Designing an antibody Fv against [ribosomal protein bS18]-alanine N-acetyltransferase

The binder covers a surface of strands, loops and helix edges on [ribosomal protein bS18]-alanine N-acetyltransferase from Pseudomonadota, where nonpolar side chains lie among charged ones. All structures and binding outcomes here are computed predictions, not experimental measurements.

Target sequence: MRIDDIEQIMVIENSVYPHPWTRGNFLDSLYSRYETAVLRDTTYDVMGYYLVMLAVDEAHLLNITVRRDLHGKGYGRLLLDNMVAMARDKAMSSVLLEVRPSNARALAIYEHYGFSRIGQRKGYYPADGNTREDAIVMRLPI

Starting Fv: VH: DVQLQESGPSLVKPSQTLSLTCSVTGDSIRPGYWSWIRKFPGNRLEYMGYVFFDGRIDYNPSLKSRISITRDTSKNQYYLDLNSVTTEDTATYYCANSNTGYWGQGTLVTVSA VL: DIVLTQSPATLSVTPGNSVSLSCRASQSILNFLHWYQQKSHESPRLLIKAASTLLSGIPSRFSGSGSGTDFTLSINSVETEDFGMYFCQQSESLVRTFGGGTKLEIK

Co-folded model of the target and the binder:
Amino acid sequence: MRIDDIEQIMVIENSVYPHPWTRGNFLDSLYSRYETAVLRDTTYDVMGYYLVMLAVDEAHLLNITVRRDLHGKGYGRLLLDNMVAMARDKAMSSVLLEVRPSNARALAIYEHYGFSRIGQRKGYYPADGNTREDAIVMRLPI
Amino acid sequence: DVQLQESGPSLVKPSQTLSLTCSVTGDSIRPGYWSWIRKFPGNRLEYMGYVFFDGRIDYNPSLKSRISITRDTSKNQYYLDLNSVTTEDTATYYCANSNTGYWGQGTLVTVSA
Amino acid sequence: DIVLTQSPATLSVTPGNSVSLSCRASQSILNFLHWYQQKSHESPRLLIKAASTLLSGIPSRFSGSGSGTDFTLSINSVETEDFGMYFCQQSESLVRTFGGGTKLEIK
Repeated sequence: MRIDDIEQIMVIENSVYPHPWTRGNFLDSLYSRYETAVLRDTTYDVMGYYLVMLAVDEAHLLNITVRRDLHGKGYGRLLLDNMVAMARDKAMSSVLLEVRPSNARALAIYEHYGFSRIGQRKGYYPADGNTREDAIVMRLPI
Repeated sequence: DVQLQESGPSLVKPSQTLSLTCSVTGDSIRPGYWSWIRKFPGNRLEYMGYVFFDGRIDYNPSLKSRISITRDTSKNQYYLDLNSVTTEDTATYYCANSNTGYWGQGTLVTVSA
Repeated sequence: DIVLTQSPATLSVTPGNSVSLSCRASQSILNFLHWYQQKSHESPRLLIKAASTLLSGIPSRFSGSGSGTDFTLSINSVETEDFGMYFCQQSESLVRTFGGGTKLEIK
């Protein structure tokens, strides 16, 4: 993922999520040298992406996204396989992620891939009006 | 190298709010999981919680709603507020970067009448 | 909460000898166990992650082993700079916990 990708990424991010990351979040991630990847078509347009933070022995999957018109075609699994291979190469022992309970599609994808639910973080996500949303925490030993 | 340094008062009265600052310096300042850990007399360590740059938080349930961890990216600082302290909150407080496993030097805070 | 029990509480050793430090978990934590060193007047330093993976820049005389509930930090041929406190920490649960520590001191 490069700075030049962020314009296309923002279009995808805003179309896929009710609570998208900001442009600043993506820029901060690149300056922090998080592990990132971009999936491209034959015309080099962005199809999907991921961002991972490495923390000791844990790879934290912070964002994984496929363009909405490409859902259900195996591209999510392609990104997950690439991410797991990278995490193993970086000597991580597990992949962790957080997911909103209301995101039933993502939860089902992660469970099918092999993630197990290990807990819940109360008030993990910011929300409107001084409210917080809980997160389901999932882990994949690798 | 990333360096972390805690600052704030060394003495706090019971029922007050304990407020500490972690200043982050180095040749590479990175967003990440920025945490607070404390060491009680007798060497017991307690993980207090963290803040992430996009507003995500996680607090140790033992601290209930007394804890707040916040960040000011323009100053490269993050903060601990612990409300309604008692003498049982006397400890050495460390800020730490969860990405690297590096800790600050720690600051002793005594809660005393 | 997952309780980590470190033993012994204090270990006295003559430099050049080898030692083993124990950390026992109250339930299985797989290999999600980490070892920290804290010398006097210093911040803790991560030595070993995931039970056995040595961090870059840590001397090869340090090693870690174990899984499940029983873990060991070994120091082959202890050097004078190795004296200090050693803590284990688990990351299997969302509530991170630490062991009570082992003090390594000169005999």

Numbering runs sequentially along each chain rather than following an antibody scheme. Each mutant is made from, and compared with, the best design so far, called the parent.

1. What follows from heavy-chain R30S in CDR-H1 and light-chain F32E in CDR-L1? The pair is expected to hurt badly. In the parent, the arginine rests against target S32, and the phenylalanine against target S93, S94 and R139. The mutant cannot be placed reliably, perhaps because both smaller side chains give up packing surface.

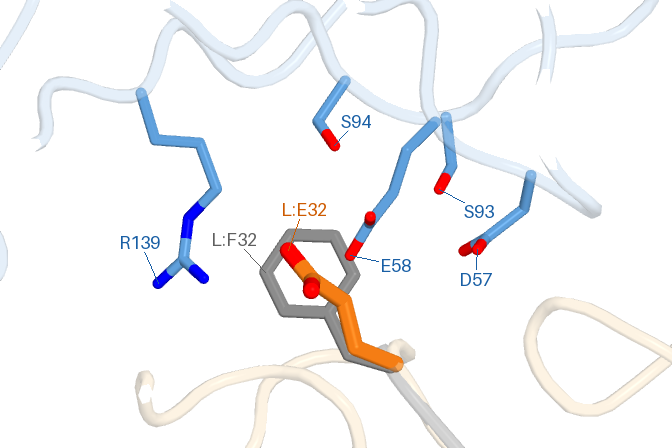
Light-chain F32E is overlaid on the parent's pose, with the old side chain gray, the new one orange, and target S93, S94 and R139 among the blue residues. Dashes in these pictures mark polar contacts in a single prediction; only those that persist from model to model count as bonds in the text.

2. How do light-chain L94Y and R96S, both in CDR-L3, fare? They are expected to hurt greatly. The parent's leucine lies against target G119, Q120, R121 and V137, while its arginine forms a salt bridge with target E58. No dependable pose emerges, so crowding by tyrosine and loss of the charge pair are only possible explanations.

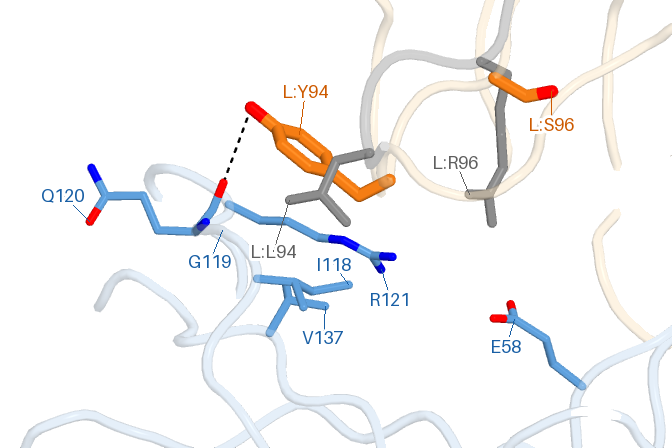
Light-chain L94Y and R96S appear with target E58, G119, Q120, R121 and V137.

3. What about heavy-chain N99T in CDR-H3 with light-chain F32Y? This combination is expected to help, and it becomes the parent. Threonine gives up the asparagine's packing on target M53 and only grazes L54, A55 and V56. Tyrosine keeps the ring contacts with target S93, S94 and R139. Elsewhere, hydrogen bonds form from heavy-chain Y33 to target H60 and from the light-chain S91 backbone to target R139, while heavy-chain Y50 loses its bond to target Y124. Neither edit can take the credit alone.

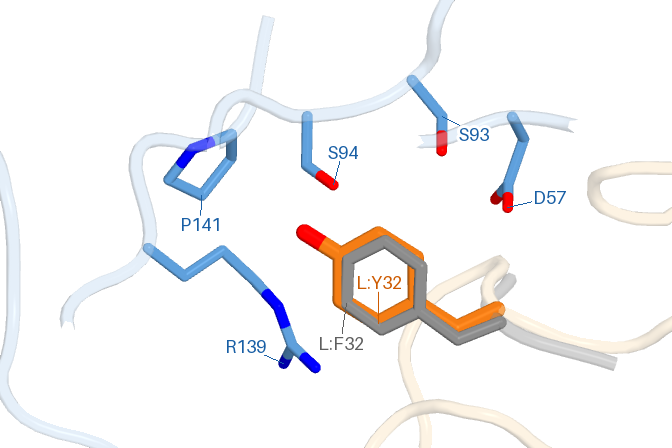
Light-chain F32Y is shown with target D57, S93, S94, R139 and P141.

4. What is the effect of heavy-chain S28A in CDR-H1 plus light-chain R96Y? Together they are expected to hurt severely. Heavy-chain position 28 has no steady contact before or after. The new tyrosine replaces the salt bridge to target E58 with a hydrogen bond, and light-chain Y32 slips off target S93. This suggests that a neutral donor is a poor substitute for the positive charge.

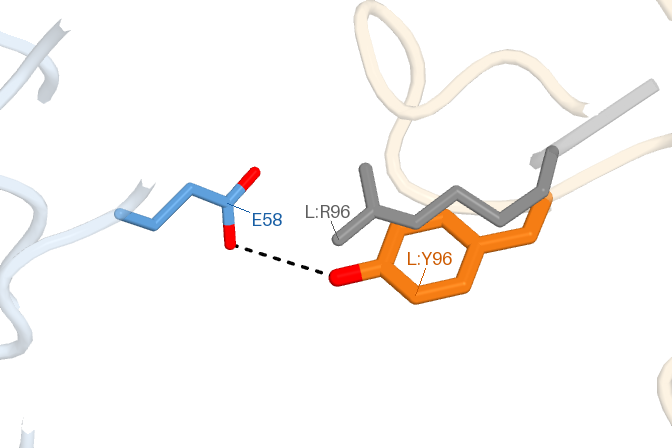
Light-chain R96Y is drawn beside target E58.

5. How does the parent respond to heavy-chain P31T in CDR-H1 and F52N in CDR-H2? These edits are expected to help, and both carry forward. Proline touches target S32, whereas threonine also reaches D28 and Y34. Asparagine trades the phenylalanine's packing on target M53 for a hydrogen bond to target Y124, which heavy-chain Y50 also bonds again. Heavy-chain D27 gains a salt bridge to target R33, and the heavy-chain G32 backbone bonds to target Y34. These gains plausibly outweigh heavy-chain Y33 losing target A55 and H60.

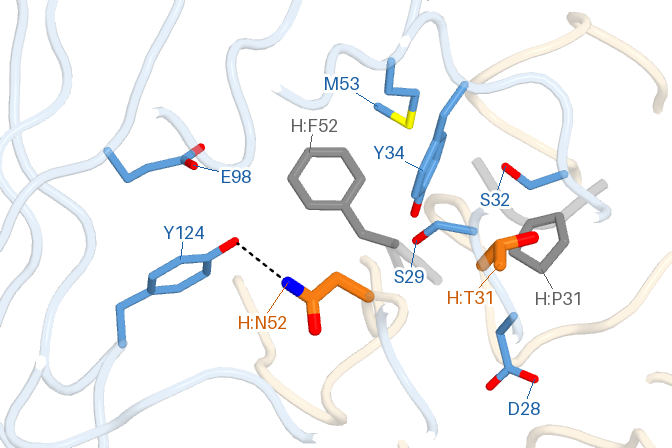
Heavy-chain P31T and F52N appear with target D28, S32, Y34, M53 and Y124.

6. What comes of heavy-chain Y33L in CDR-H1 and light-chain S93A in CDR-L3? Little difference is expected, so the parent stays. Leucine packs against target M53 as tyrosine does, suggesting that this contact needs no ring. Light-chain position 93 makes no lasting contact with either side chain.

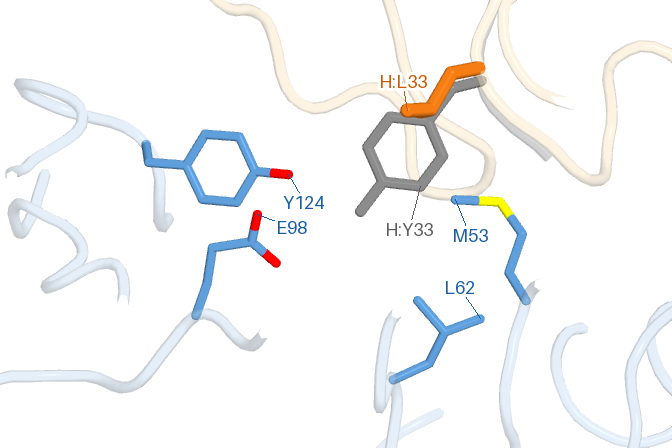
Heavy-chain Y33L is shown with target M53, L62, E98 and Y124.

7. Where do light-chain K49T, in the framework, and light-chain L94A lead? They are expected to hurt a great deal. The parent's lysine hydrogen-bonds to the backbone of target V56 and A91 and lies against V56 and D57, while its leucine covers target G119, Q120 and V137. Shorter side chains probably cannot reach as far, though the mutant has no trustworthy pose to confirm this.

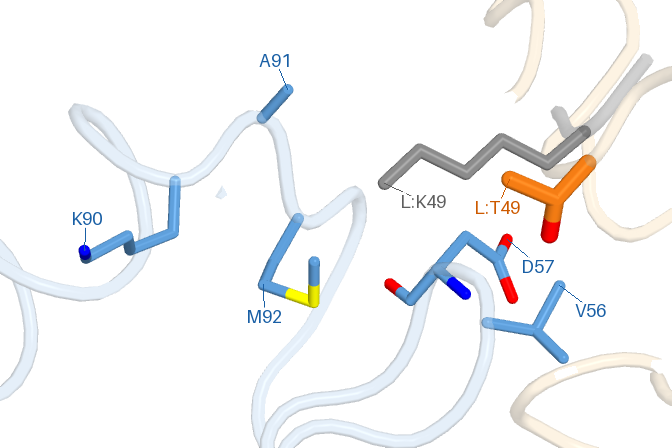
Light-chain K49T is laid onto the parent's pose near target V56, D57 and A91.

8. What happens with heavy-chain I57V in CDR-H2 and S98P in CDR-H3? The pair is expected to help, making this mutant the parent. Before and after, heavy-chain position 57 merely brushes target Y124, and position 98 brushes target A55 and V56. The contacts do not explain the gain, although proline might steady its loop.

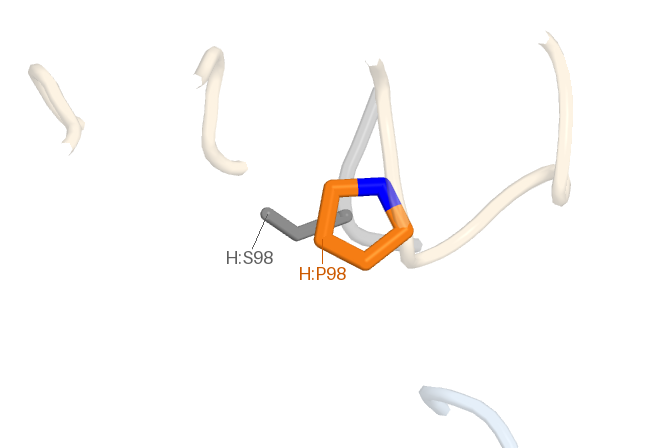
Heavy-chain S98P is shown with no target residue close enough to draw.

9. How do heavy-chain T99L and light-chain K49W compare with the parent? They are expected to hurt heavily. The parent's threonine only skims target M53, L54 and A55, but its lysine bonds to the backbone of target V56 and A91. The mutant's placement is uncertain. Tryptophan may fail to reproduce those bonds, and either larger side chain could crowd the target.

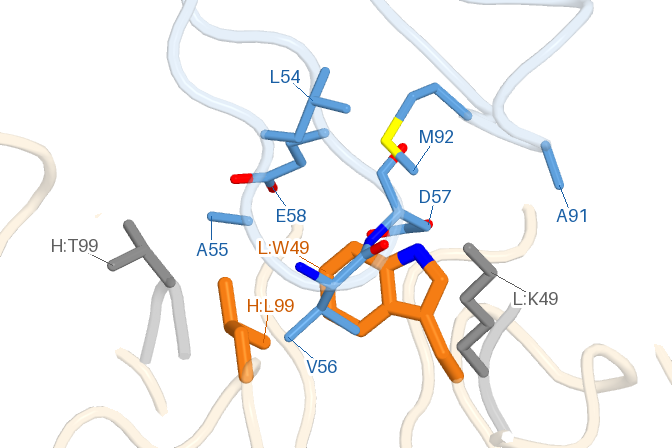
Light-chain K49W and heavy-chain T99L are overlaid on the parent's pose beside target L54, A55, V56, D57 and A91.

10. What do heavy-chain R30V and F53V, the latter in CDR-H2, bring? These valines are expected to hurt sharply. The first keeps the arginine's contact with target D28, but the second loses the phenylalanine's packing against target W21 and L62, probably for lack of reach. Heavy-chain D27 also loses its salt bridge to target R33, and heavy-chain Y50 parts from target Y124.

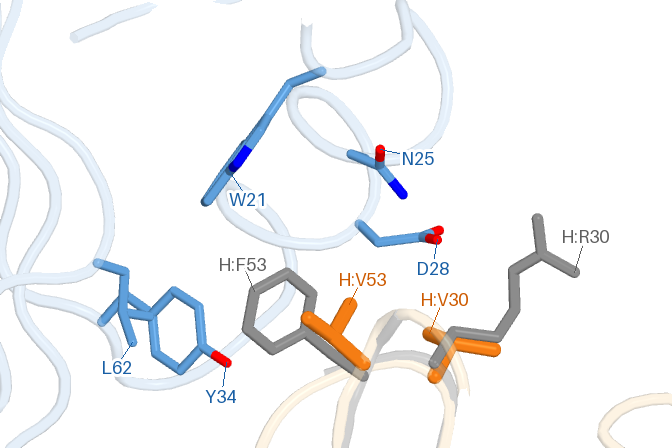
Heavy-chain F53V and R30V appear with target W21, N25, D28, Y34 and L62.

11. What if heavy-chain Y33L accompanies light-chain Y32S? This is expected to hurt greatly. Leucine still meets target M53, but serine gives up the ring's packing on target S93 and R139, only grazing D57 and R139. New light-chain hydrogen bonds to target S93 and D57 apparently do not compensate. Since the leucine is tolerated in mutant 6, the serine is the likelier cause.

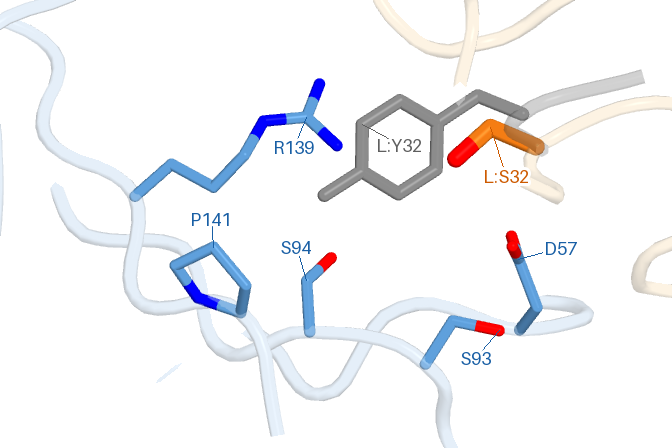
Light-chain Y32S is drawn with target D57, S93, S94 and R139.

12. How does heavy-chain Y33E fare alongside heavy-chain T99N? They are expected neither to help nor to hurt, and are not kept. Glutamate retains contact with target M53, though it sits near the like charge of target E98. Asparagine replaces the threonine's faint contacts with packing on target M53 and a hydrogen bond to the L54 backbone. These effects may cancel, or both may be small.

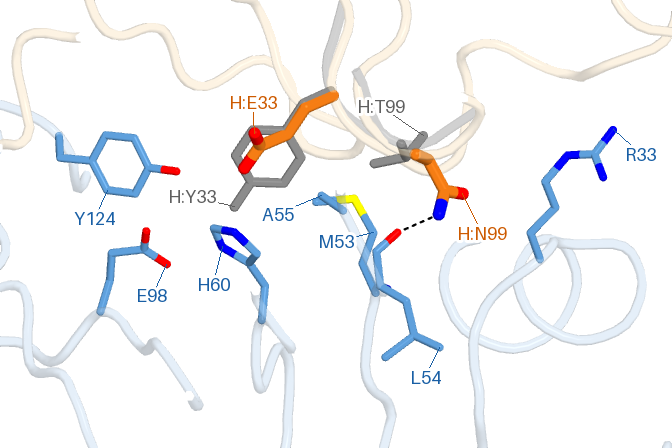
Heavy-chain T99N and Y33E appear with target M53, L54, A55 and E98.

13. What results from heavy-chain F53V with light-chain A50Y in CDR-L2? The combination is expected to hurt severely. The parent's phenylalanine meets target W21 and L62, and its alanine sits against target D57. No reliable arrangement is found for the mutant. Losing the ring may matter, as mutant 10 suggests, and tyrosine may overfill the alanine's space.

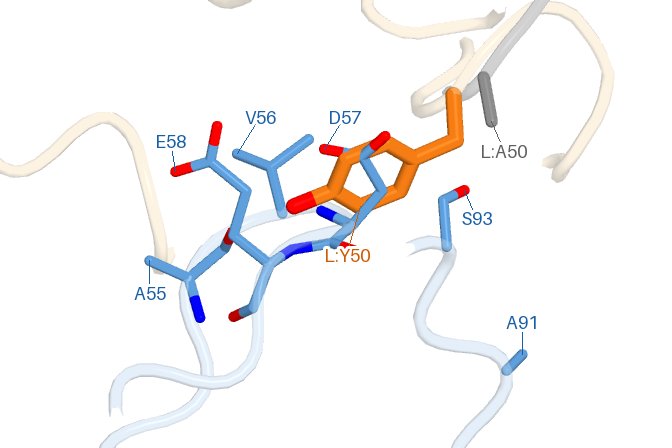
Light-chain A50Y is laid onto the parent's pose near target V56, D57 and E58.

14. What about heavy-chain G32W in CDR-H1 with light-chain Y32E? These edits are expected to hurt badly. In the parent, the glycine backbone bonds to target Y34, and the tyrosine lies against target S93 and R139. The mutant's pose is unresolved, but tryptophan could distort its loop, and glutamate may be no replacement for a ring even beside an arginine.

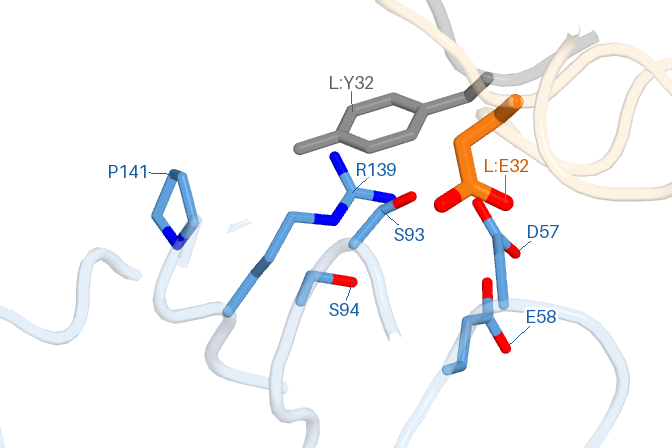
Light-chain Y32E is overlaid on the parent's pose with target D57, E58, S93 and R139.

15. How do heavy-chain F53Q and D58Y, both in CDR-H2, turn out? They are expected to hurt. Glutamine only brushes target W21, Y34 and L62, in place of the phenylalanine's nonpolar packing. Tyrosine still touches target R121 but lacks the aspartate's salt bridge, and heavy-chain Y50 stops packing against target Y124. Any of these losses could contribute.

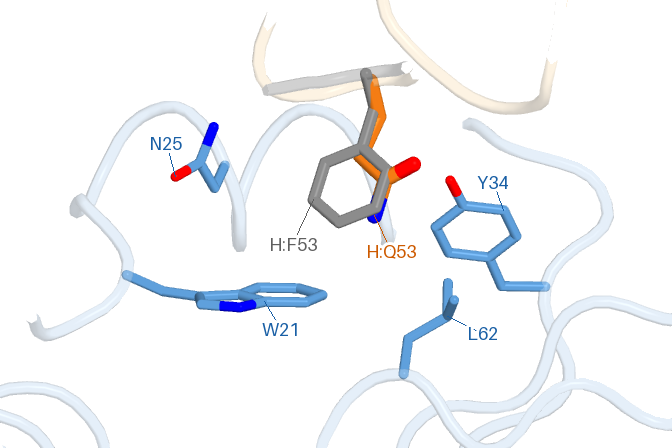
Heavy-chain F53Q is shown with target W21, N25, Y34 and L62.

16. What does heavy-chain Y33L do together with heavy-chain N52D? Binding is expected to stay about the same, and the parent stands. Leucine keeps the contact with target M53, and aspartate hydrogen-bonds to target Y124 as asparagine does, presumably because either can accept a bond from its hydroxyl.

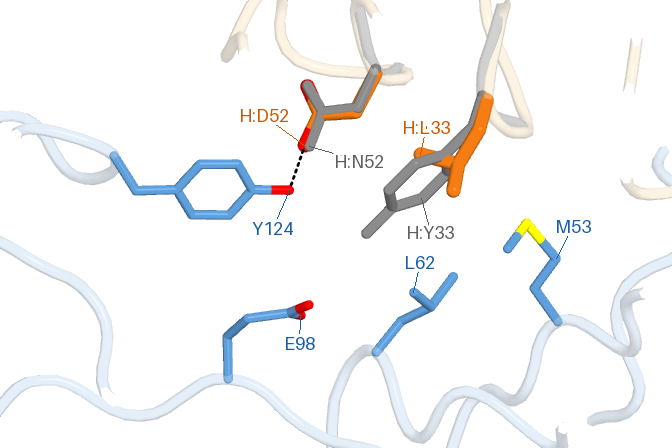
Heavy-chain Y33L and N52D appear with target M53, L62, E98 and Y124.

The best design overall is mutant 8, which has a confidently modelled interface and is predicted to bind far better than the start. It carries heavy-chain P31T, F52N, I57V, S98P and N99T, plus light-chain F32Y.

Final Fv: VH: DVQLQESGPSLVKPSQTLSLTCSVTGDSIRTGYWSWIRKFPGNRLEYMGYVNFDGRVDYNPSLKSRISITRDTSKNQYYLDLNSVTTEDTATYYCANPTTGYWGQGTLVTVSA VL: DIVLTQSPATLSVTPGNSVSLSCRASQSILNYLHWYQQKSHESPRLLIKAASTLLSGIPSRFSGSGSGTDFTLSINSVETEDFGMYFCQQSESLVRTFGGGTKLEIK

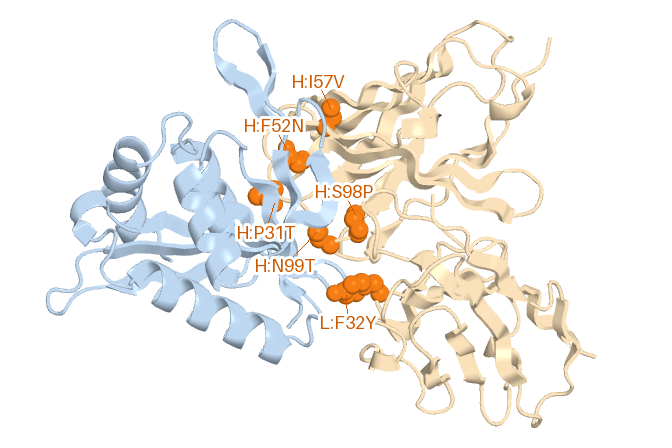
The whole final complex shows the target in pale blue and the binder in pale orange, with side chains that differ from the start as orange spheres.

Because the edits come in pairs, preferences at single positions are inferences. On the light chain, the predictions favor an aromatic ring at 32 against target S93 and R139, lysine at 49 for the backbone of target V56 and A91, and arginine at 96 opposite target E58. They also support keeping light-chain A50 small and L94 aliphatic.

On the heavy chain, they favor phenylalanine at 53 against target W21 and L62, asparagine or aspartate at 52 for target Y124, threonine at 31 beside glycine at 32 near target Y34, and aspartate at 58 for target R121. Heavy-chain V57 and P98 are favored together despite scant contact, while heavy-chain position 33 accepts tyrosine, leucine or glutamate against target M53. The predictions argue against removing the rings at light-chain 32 and heavy-chain 53, giving up salt bridges, and putting bulky side chains where glycine or alanine meets the target.